# Editing a nanobody against a ribbon-helix-helix protein

The target, a ribbon-helix-helix domain-containing protein from Alphaproteobacteria: MKEAPPTPDDEFLRKRSVVIAGHATSISLEDIFWHLLKDLAEQREQSLASLITEIDSQRRVNLSSALRVFVLKSVLADKQGEREDRL

The starting nanobody: QVQLVESGGSLVQPGGSLRLSCAASGRTSRTSATGWFRQAPGKEREFVAAIYSSDGSTNYADSAKGRFTLSRDNTKNTVYLQMNSLKPDDTAVYYCAASRFTVLFGYPGFIAYWGQGTQVTVSS

The two are predicted to dock like this:
Amino acid sequence: MKEAPPTPDDEFLRKRSVVIAGHATSISLEDIFWHLLKDLAEQREQSLASLITEIDSQRRVNLSSALRVFVLKSVLADKQGEREDRL
Amino acid sequence: QVQLVESGGSLVQPGGSLRLSCAASGRTSRTSATGWFRQAPGKEREFVAAIYSSDGSTNYADSAKGRFTLSRDNTKNTVYLQMNSLKPDDTAVYYCAASRFTVLFGYPGFIAYWGQGTQVTVSS
């Protein structure tokens, strides 16, 4: 049995380790956000760790929340025809 | 911005074949997935098929498996949907869609780029 889109486990929260500034950092994100972050990093031609490090340096909230907000803003901007590379 | 233009929709008899095209222009290097949805009168738009830029792999709805084939010509920025063994239930407007985010093909309300649609009618 096959579904057309990605897996139905989009909401599954997973703990993941990412190296930030030379040390391992644990991040808990739902699979949908993680996959969107990977797409964003690839499109920005940077590693996922580099993108997360950039967001971490500018955040005013906990990292997982900052990542979710970043992802949401990016998807909304794309929907409205704006690109982060123009801003 | 990506612009999508579909073509190839027509009236065909049951059992017939038809090839749809979706020509993309603009910043196409940033799209991660391109594919097709369809909407029959009185029904919700439904997924038909997608092709992924990273590896060229394809995914098909159950209703399309074995009958429809999606392919890509990167030199023309065009995706083709070959539809064989057409049935009256395949009658719909077919929409090309593209996204920077592969997962959004499961959430079509968030997909940023759509064509205007091409009508396919399968009627005896």

The site was mostly helical, with a hydrophobic patch (target Ile32, Leu36, Leu40 and Val75) accompanied by polar Asp39, Gln43 and Asp78. The nanobody met it chiefly through its CDR3 loop. Binder Phe101, Val103 and Phe110 covered the patch, Arg100 and Thr102 bonded to the polar residues, and Tyr107 reached Asp10 in a target loop.

All structures and changes in binding described here were computed, and none was checked by measurement. Residues are numbered sequentially along each chain, without an antibody numbering scheme. Each design was built on the reference, the best design up to that point, and compared with it.

## Design 1: Arg27Tyr and Gly106Met

Arg27Tyr in CDR1 and Gly106Met in CDR3 came out behind in the prediction. Arg27 had sat near the like-charged target Arg83, and Gly106 had grazed target Pro5. No reliable pose emerged, so any relief of charge repulsion could not be separated from the effect of replacing a flexible glycine.

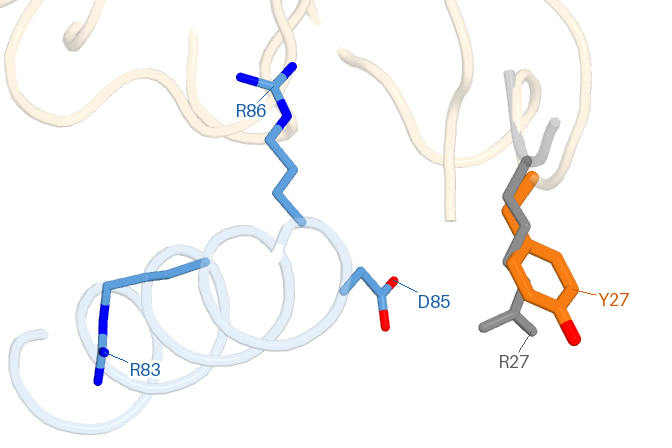
Arg27Tyr near target Arg83, Asp85 and Arg86, with the old side chain gray, the new one orange and target residues blue. Only one of the repeated predictions is pictured each time, with dashes for its possible hydrogen bonds; some don't hold up in repeat predictions, and the text doesn't count them.

## Design 2: Asn59Leu and Ile111Phe

Asn59Leu in CDR2 and Ile111Phe in CDR3 were together expected to hurt. Both original residues had been peripheral, Asn59 brushing target Ala4 and Pro5, and Ile111 brushing target Lys79. The model could not place the variant confidently, and those faint contacts did not explain why.

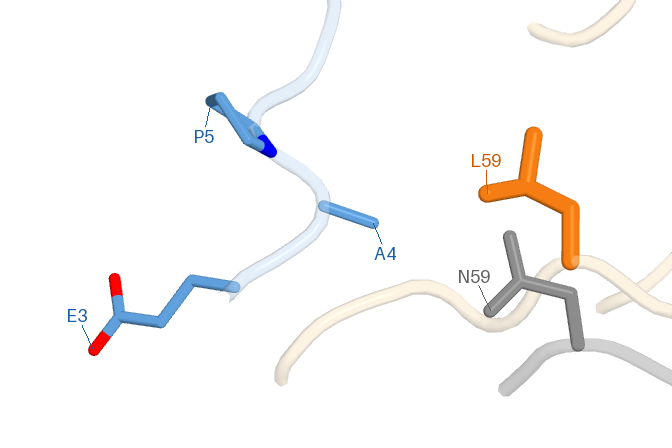
Asn59Leu beside target Glu3, Ala4 and Pro5.

## Design 3: Arg100Tyr, Phe101Tyr and Tyr113Lys

The predicted effect of Arg100Tyr, Phe101Tyr and Tyr113Lys, all in CDR3, was about neutral, and the reference stayed. Tyr100 kept a backbone hydrogen bond to target Gln43 but lost arginine's salt bridge to Asp78. Tyr101 retained its hydrophobic packing and hydrogen-bonded to Asp78, while Lys113 made no lasting contact. The pose shifted, and gains and losses may have cancelled.

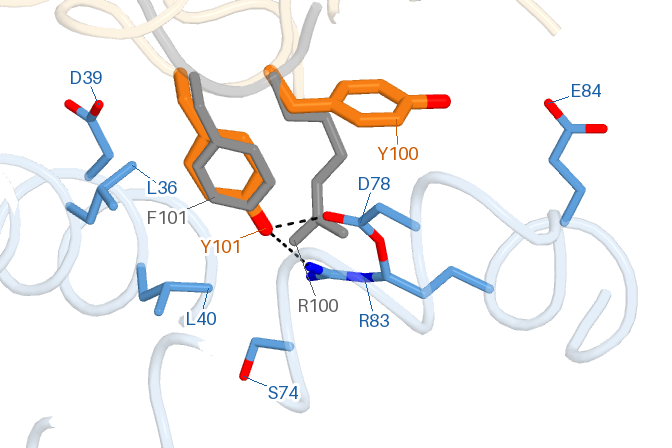
Phe101Tyr and Arg100Tyr with target Leu36, Asp39, Leu40 and Asp78.

## Design 4: Arg100Leu, Gly106Tyr and Tyr107Met

Arg100Leu, Gly106Tyr and Tyr107Met came out behind in the prediction, with no dependable pose. Leucine could not reproduce Arg100's side-chain bonds to target Gln43 and Asp78, and methionine lacked the hydroxyl of Tyr107, which had bonded to target Asp10. Either loss, or the added bulk at 106, might have mattered.

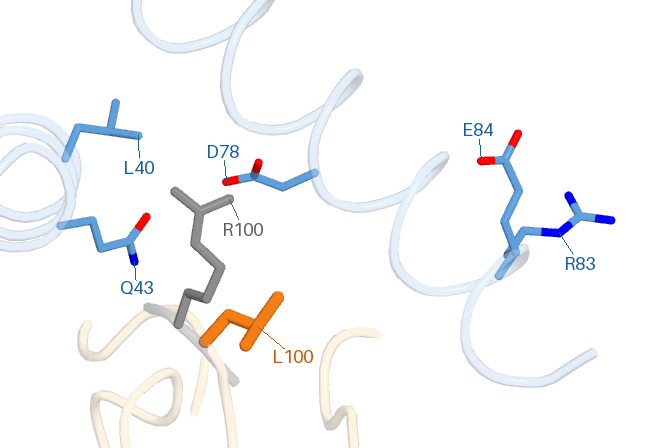
Arg100Leu near target Leu40, Gln43 and Asp78.

## Design 5: Phe110Ile

On its own, Phe110Ile was expected to hurt. The CDR3 phenylalanine had rested against target Val75, and the variant could not be placed with confidence. Isoleucine is hydrophobic too, so the ring's reach or flat shape probably mattered.

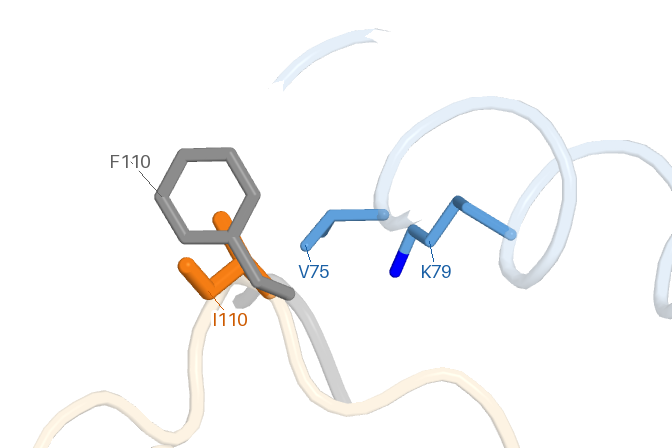
Phe110Ile beside target Val75 and Lys79.

## Design 6: Phe101His, Phe105Ser and Ala112Glu

For Phe101His, Phe105Ser and Ala112Glu, the predicted effect was strongly negative, and the pose was uncertain. Histidine brought polarity to a position that had contacted target Leu36, Leu40 and Val75, while glutamate put a negative charge where Ala112 had touched target Asp78. Both were plausible causes, although Phe105, which had only skimmed target Pro5, could also have contributed.

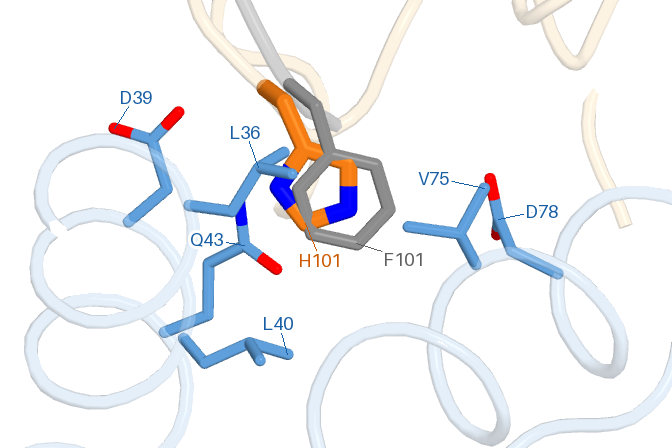
Phe101His laid onto the reference pose, among target Leu36, Leu40, Val75 and Asp78.

## Design 7: Arg27Lys, Asn59Leu and Phe105Trp

Arg27Lys, Asn59Leu and Phe105Trp came out ahead in the prediction, and all three passed into the new reference. Lys27 no longer sat by target Arg83, Leu59 lightly touched target Pro5 and Pro6, and Trp105 had no stable contact.

The pose shifted, bringing binder Phe101 and Thr102 against target Asp39, and Val103 against His35. Binder Ser32 lost its bond to Gln43, and Arg100 its packing against Asp78. The gain may have come from this reseating, but no single edit could be credited; Asn59Leu had also been in design 2.

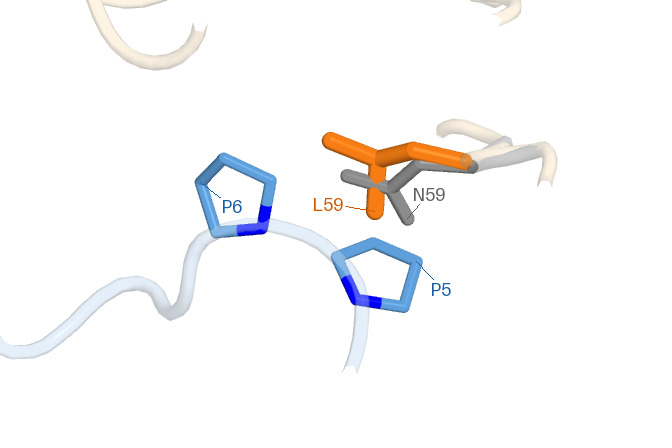
Asn59Leu beside target Pro5 and Pro6, with the old binder laid onto the new pose.

## Design 8: Thr58Arg, Thr102Val and Tyr107Pro

Thr58Arg, Thr102Val and Tyr107Pro were expected to hurt badly, and gave no trustworthy pose. Thr58 in CDR2 had made no regular contact. Valine resembles threonine but lacks the hydroxyl that had bonded to target Asp39, and proline removed the ring that had met target Asp10 and Ile32. Those CDR3 losses seemed the likelier causes.

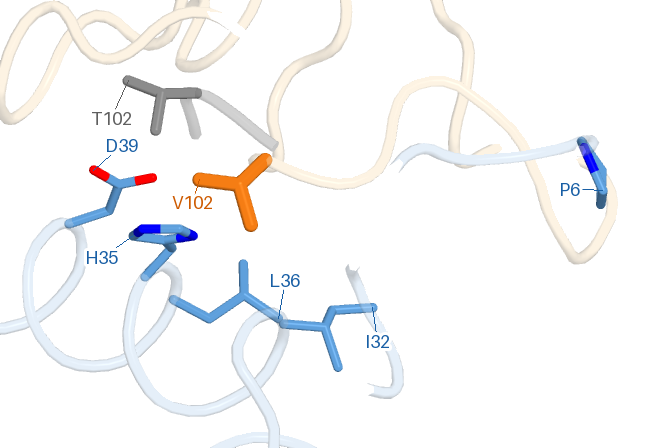
Thr102Val near target His35, Leu36 and Asp39.

## Design 9: Ile111Lys

Ile111Lys fell far behind in the prediction. Ile111 had formed a backbone hydrogen bond with target Lys79, whereas lysine held no steady contact. The pose moved, giving CDR1 new contacts but costing CDR3 its packing against target Asp39 and Asp10. Repulsion from Lys79 or a disturbed loop shape could have been responsible.

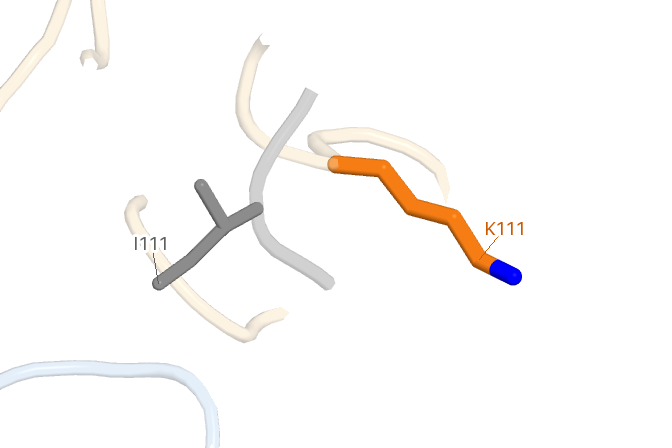
Ile111Lys with the old binder laid onto the new pose and no target residue near enough to draw.

## Design 10: Tyr52Trp

The predicted effect of Tyr52Trp in CDR2 was positive, and this design became the reference. Tyrosine had made no consistent contact, while the larger tryptophan just reached target Lys2 and Glu3 in a shifted pose. Such light contact explained little of the gain.

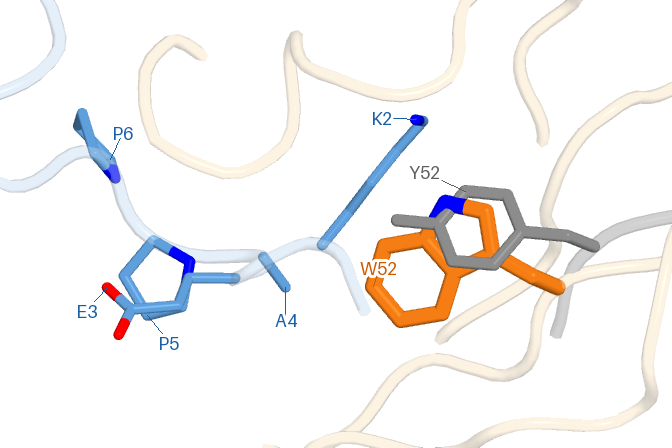
Tyr52Trp beside the target stretch from Lys2 to Pro6.

## Design 11: Arg100Asn and Tyr113Asn

Arg100Asn and Tyr113Asn were expected to help, and both were carried forward. Asn100 kept the backbone bond to target Gln43 and replaced the salt bridge to Asp78 with a hydrogen bond. Asn113 lay against target Glu82, as tyrosine had. Compact polar side chains may have fitted these edges more easily, though neither edit was tried alone.

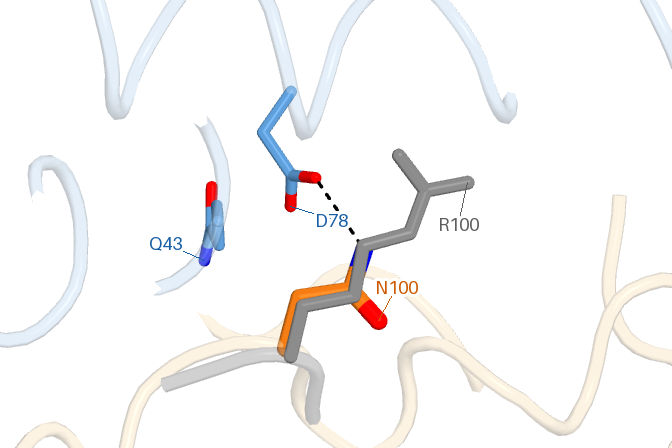
Arg100Asn with target Gln43 and Asp78.

## Design 12: Asn100Thr, Phe101Gly and Gly109Pro

Asn100Thr, Phe101Gly and Gly109Pro came out far behind in the prediction, leaving the pose unresolved. Glycine removed the ring that had spanned target Leu36, Asp39, Leu40, Val75 and Asp78, the most obvious suspect. Threonine might also have missed Asp78, and proline could have strained the loop near target Lys79.

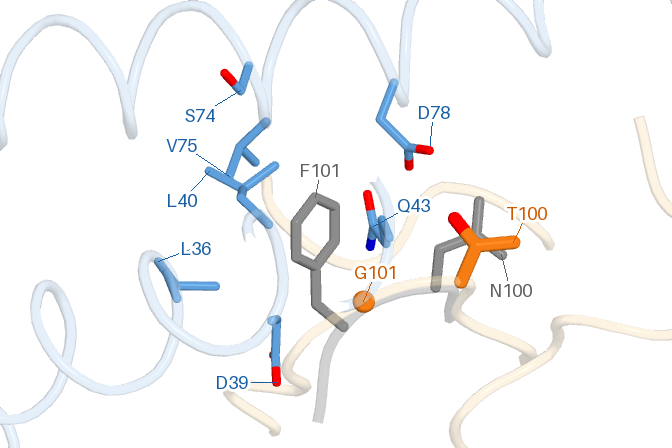
Phe101Gly and Asn100Thr laid onto the reference pose, near target Leu36, Leu40, Gln43, Val75 and Asp78.

## Design 13: Phe101Tyr

Phe101Tyr alone had a strongly negative predicted effect. Tyrosine gained a hydrogen bond to target Asp78 and still touched Leu36 and Val75, but stopped packing against Asp39, Leu40 and Asp78. The pose shifted, and despite new contacts elsewhere, binder Val103 and Tyr107 both left target Ile32.

Accommodating the hydroxyl may have unseated the ring. In design 3, with different neighbours, tyrosine had kept its packing, so its cost apparently depended on context.

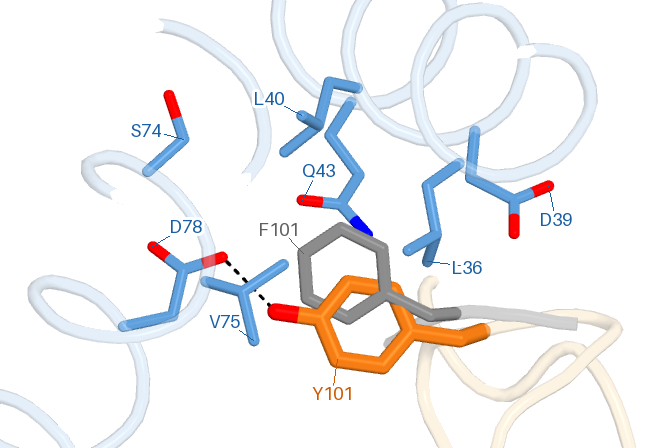
Phe101Tyr among target Leu36, Asp39, Leu40, Val75 and Asp78.

## Design 14: Leu104Ile

Leu104Ile was expected to hurt substantially. Both side chains sat against target Leu36, so the contacts offered no explanation. Isoleucine branches closer to the backbone, which might have suited this part of CDR3 poorly.

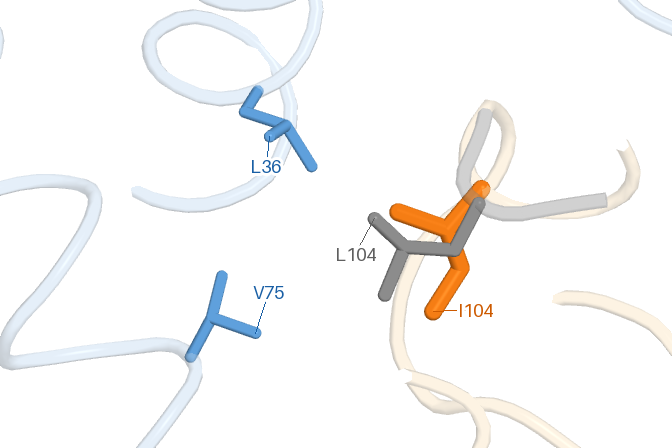
Leu104Ile near target Leu36 and Val75.

## Design 15: Ala112Trp

Ala112Trp finished far behind in the prediction. Alanine had nestled against target Lys79 and Glu82, and with tryptophan no convincing pose was found. There was probably too little room for the large ring system.

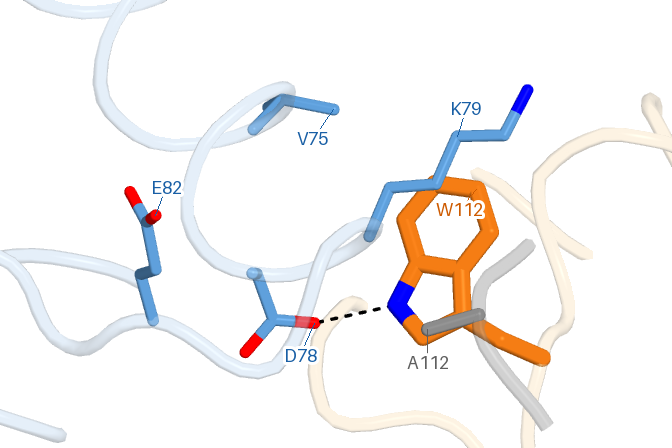
Ala112Trp near target Asp78, Lys79 and Glu82.

## Design 16: Asn100Arg, Leu104Ala and Ala112Leu

The predicted effect of Asn100Arg, Leu104Ala and Ala112Leu was strongly negative, with no reliable pose. Arginine had been accommodated near target Asp78 in earlier references. Suspicion therefore fell more on trimming Leu104 back from target Leu36 and on crowding Lys79 and Glu82 at binder position 112.

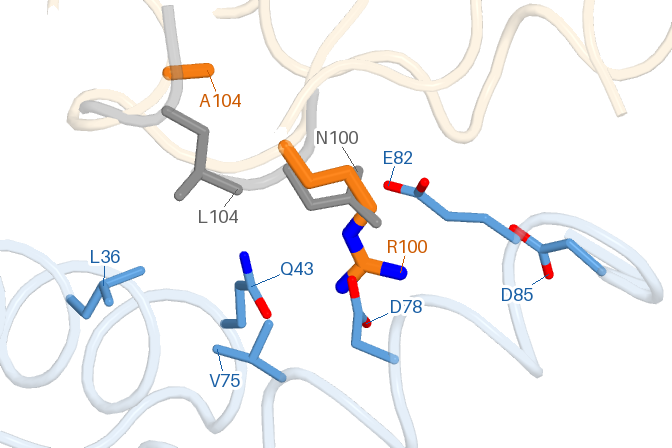
Asn100Arg and Leu104Ala near target Leu36, Gln43, Val75 and Asp78.

## The final design

Design 11 was the best overall. It carried Arg27Lys, Tyr52Trp, Asn59Leu, Arg100Asn, Phe105Trp and Tyr113Asn, and came out far ahead of the start in the prediction, with a confidently modelled interface.

Its sequence: QVQLVESGGSLVQPGGSLRLSCAASGKTSRTSATGWFRQAPGKEREFVAAIWSSDGSTLYADSAKGRFTLSRDNTKNTVYLQMNSLKPDDTAVYYCAASNFTVLWGYPGFIANWGQGTQVTVSS

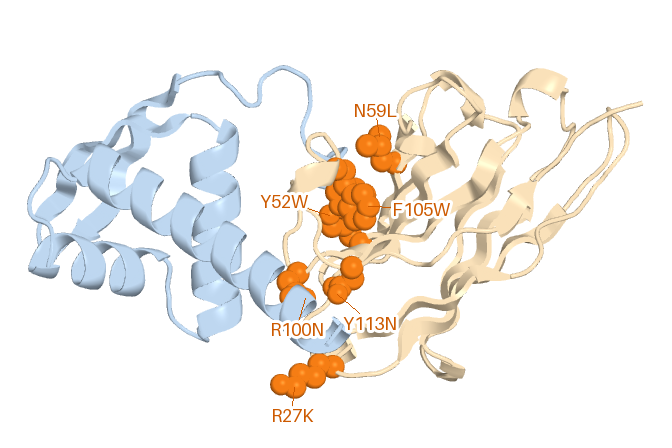
The final complex, with the target pale blue, the binder pale orange and side chains that differ from the start as orange spheres.

## What this target wants from a binder

The predictions favored a hydrophobic CDR3 laid across the target's helices. Binder Phe101 covered target Leu36, Leu40 and Val75, Val103 met Ile32, His35 and Leu36, Leu104 lay on Leu36, and Phe110 reached Val75 and Leu76. Shape appeared to matter, since even conservative single edits at 101, 104 and 110 were expected to hurt.

Around that core, the favored designs offered hydrogen bonds: binder Asn100 to target Gln43 and Asp78, Thr102 to Asp39, Tyr107 to Asp10, and Ile111 to Lys79 through a backbone bond. A salt bridge at 100 was not required, and small Ala112 suited the space by target Lys79 and Glu82.

The predictions argued against lysine at 111, bulk at 112 and, less certainly because those edits came in groups, loss of the hydroxyls at 102 and 107. The predicted gains came from edits at the margins of the interface, with the hydrophobic core left intact.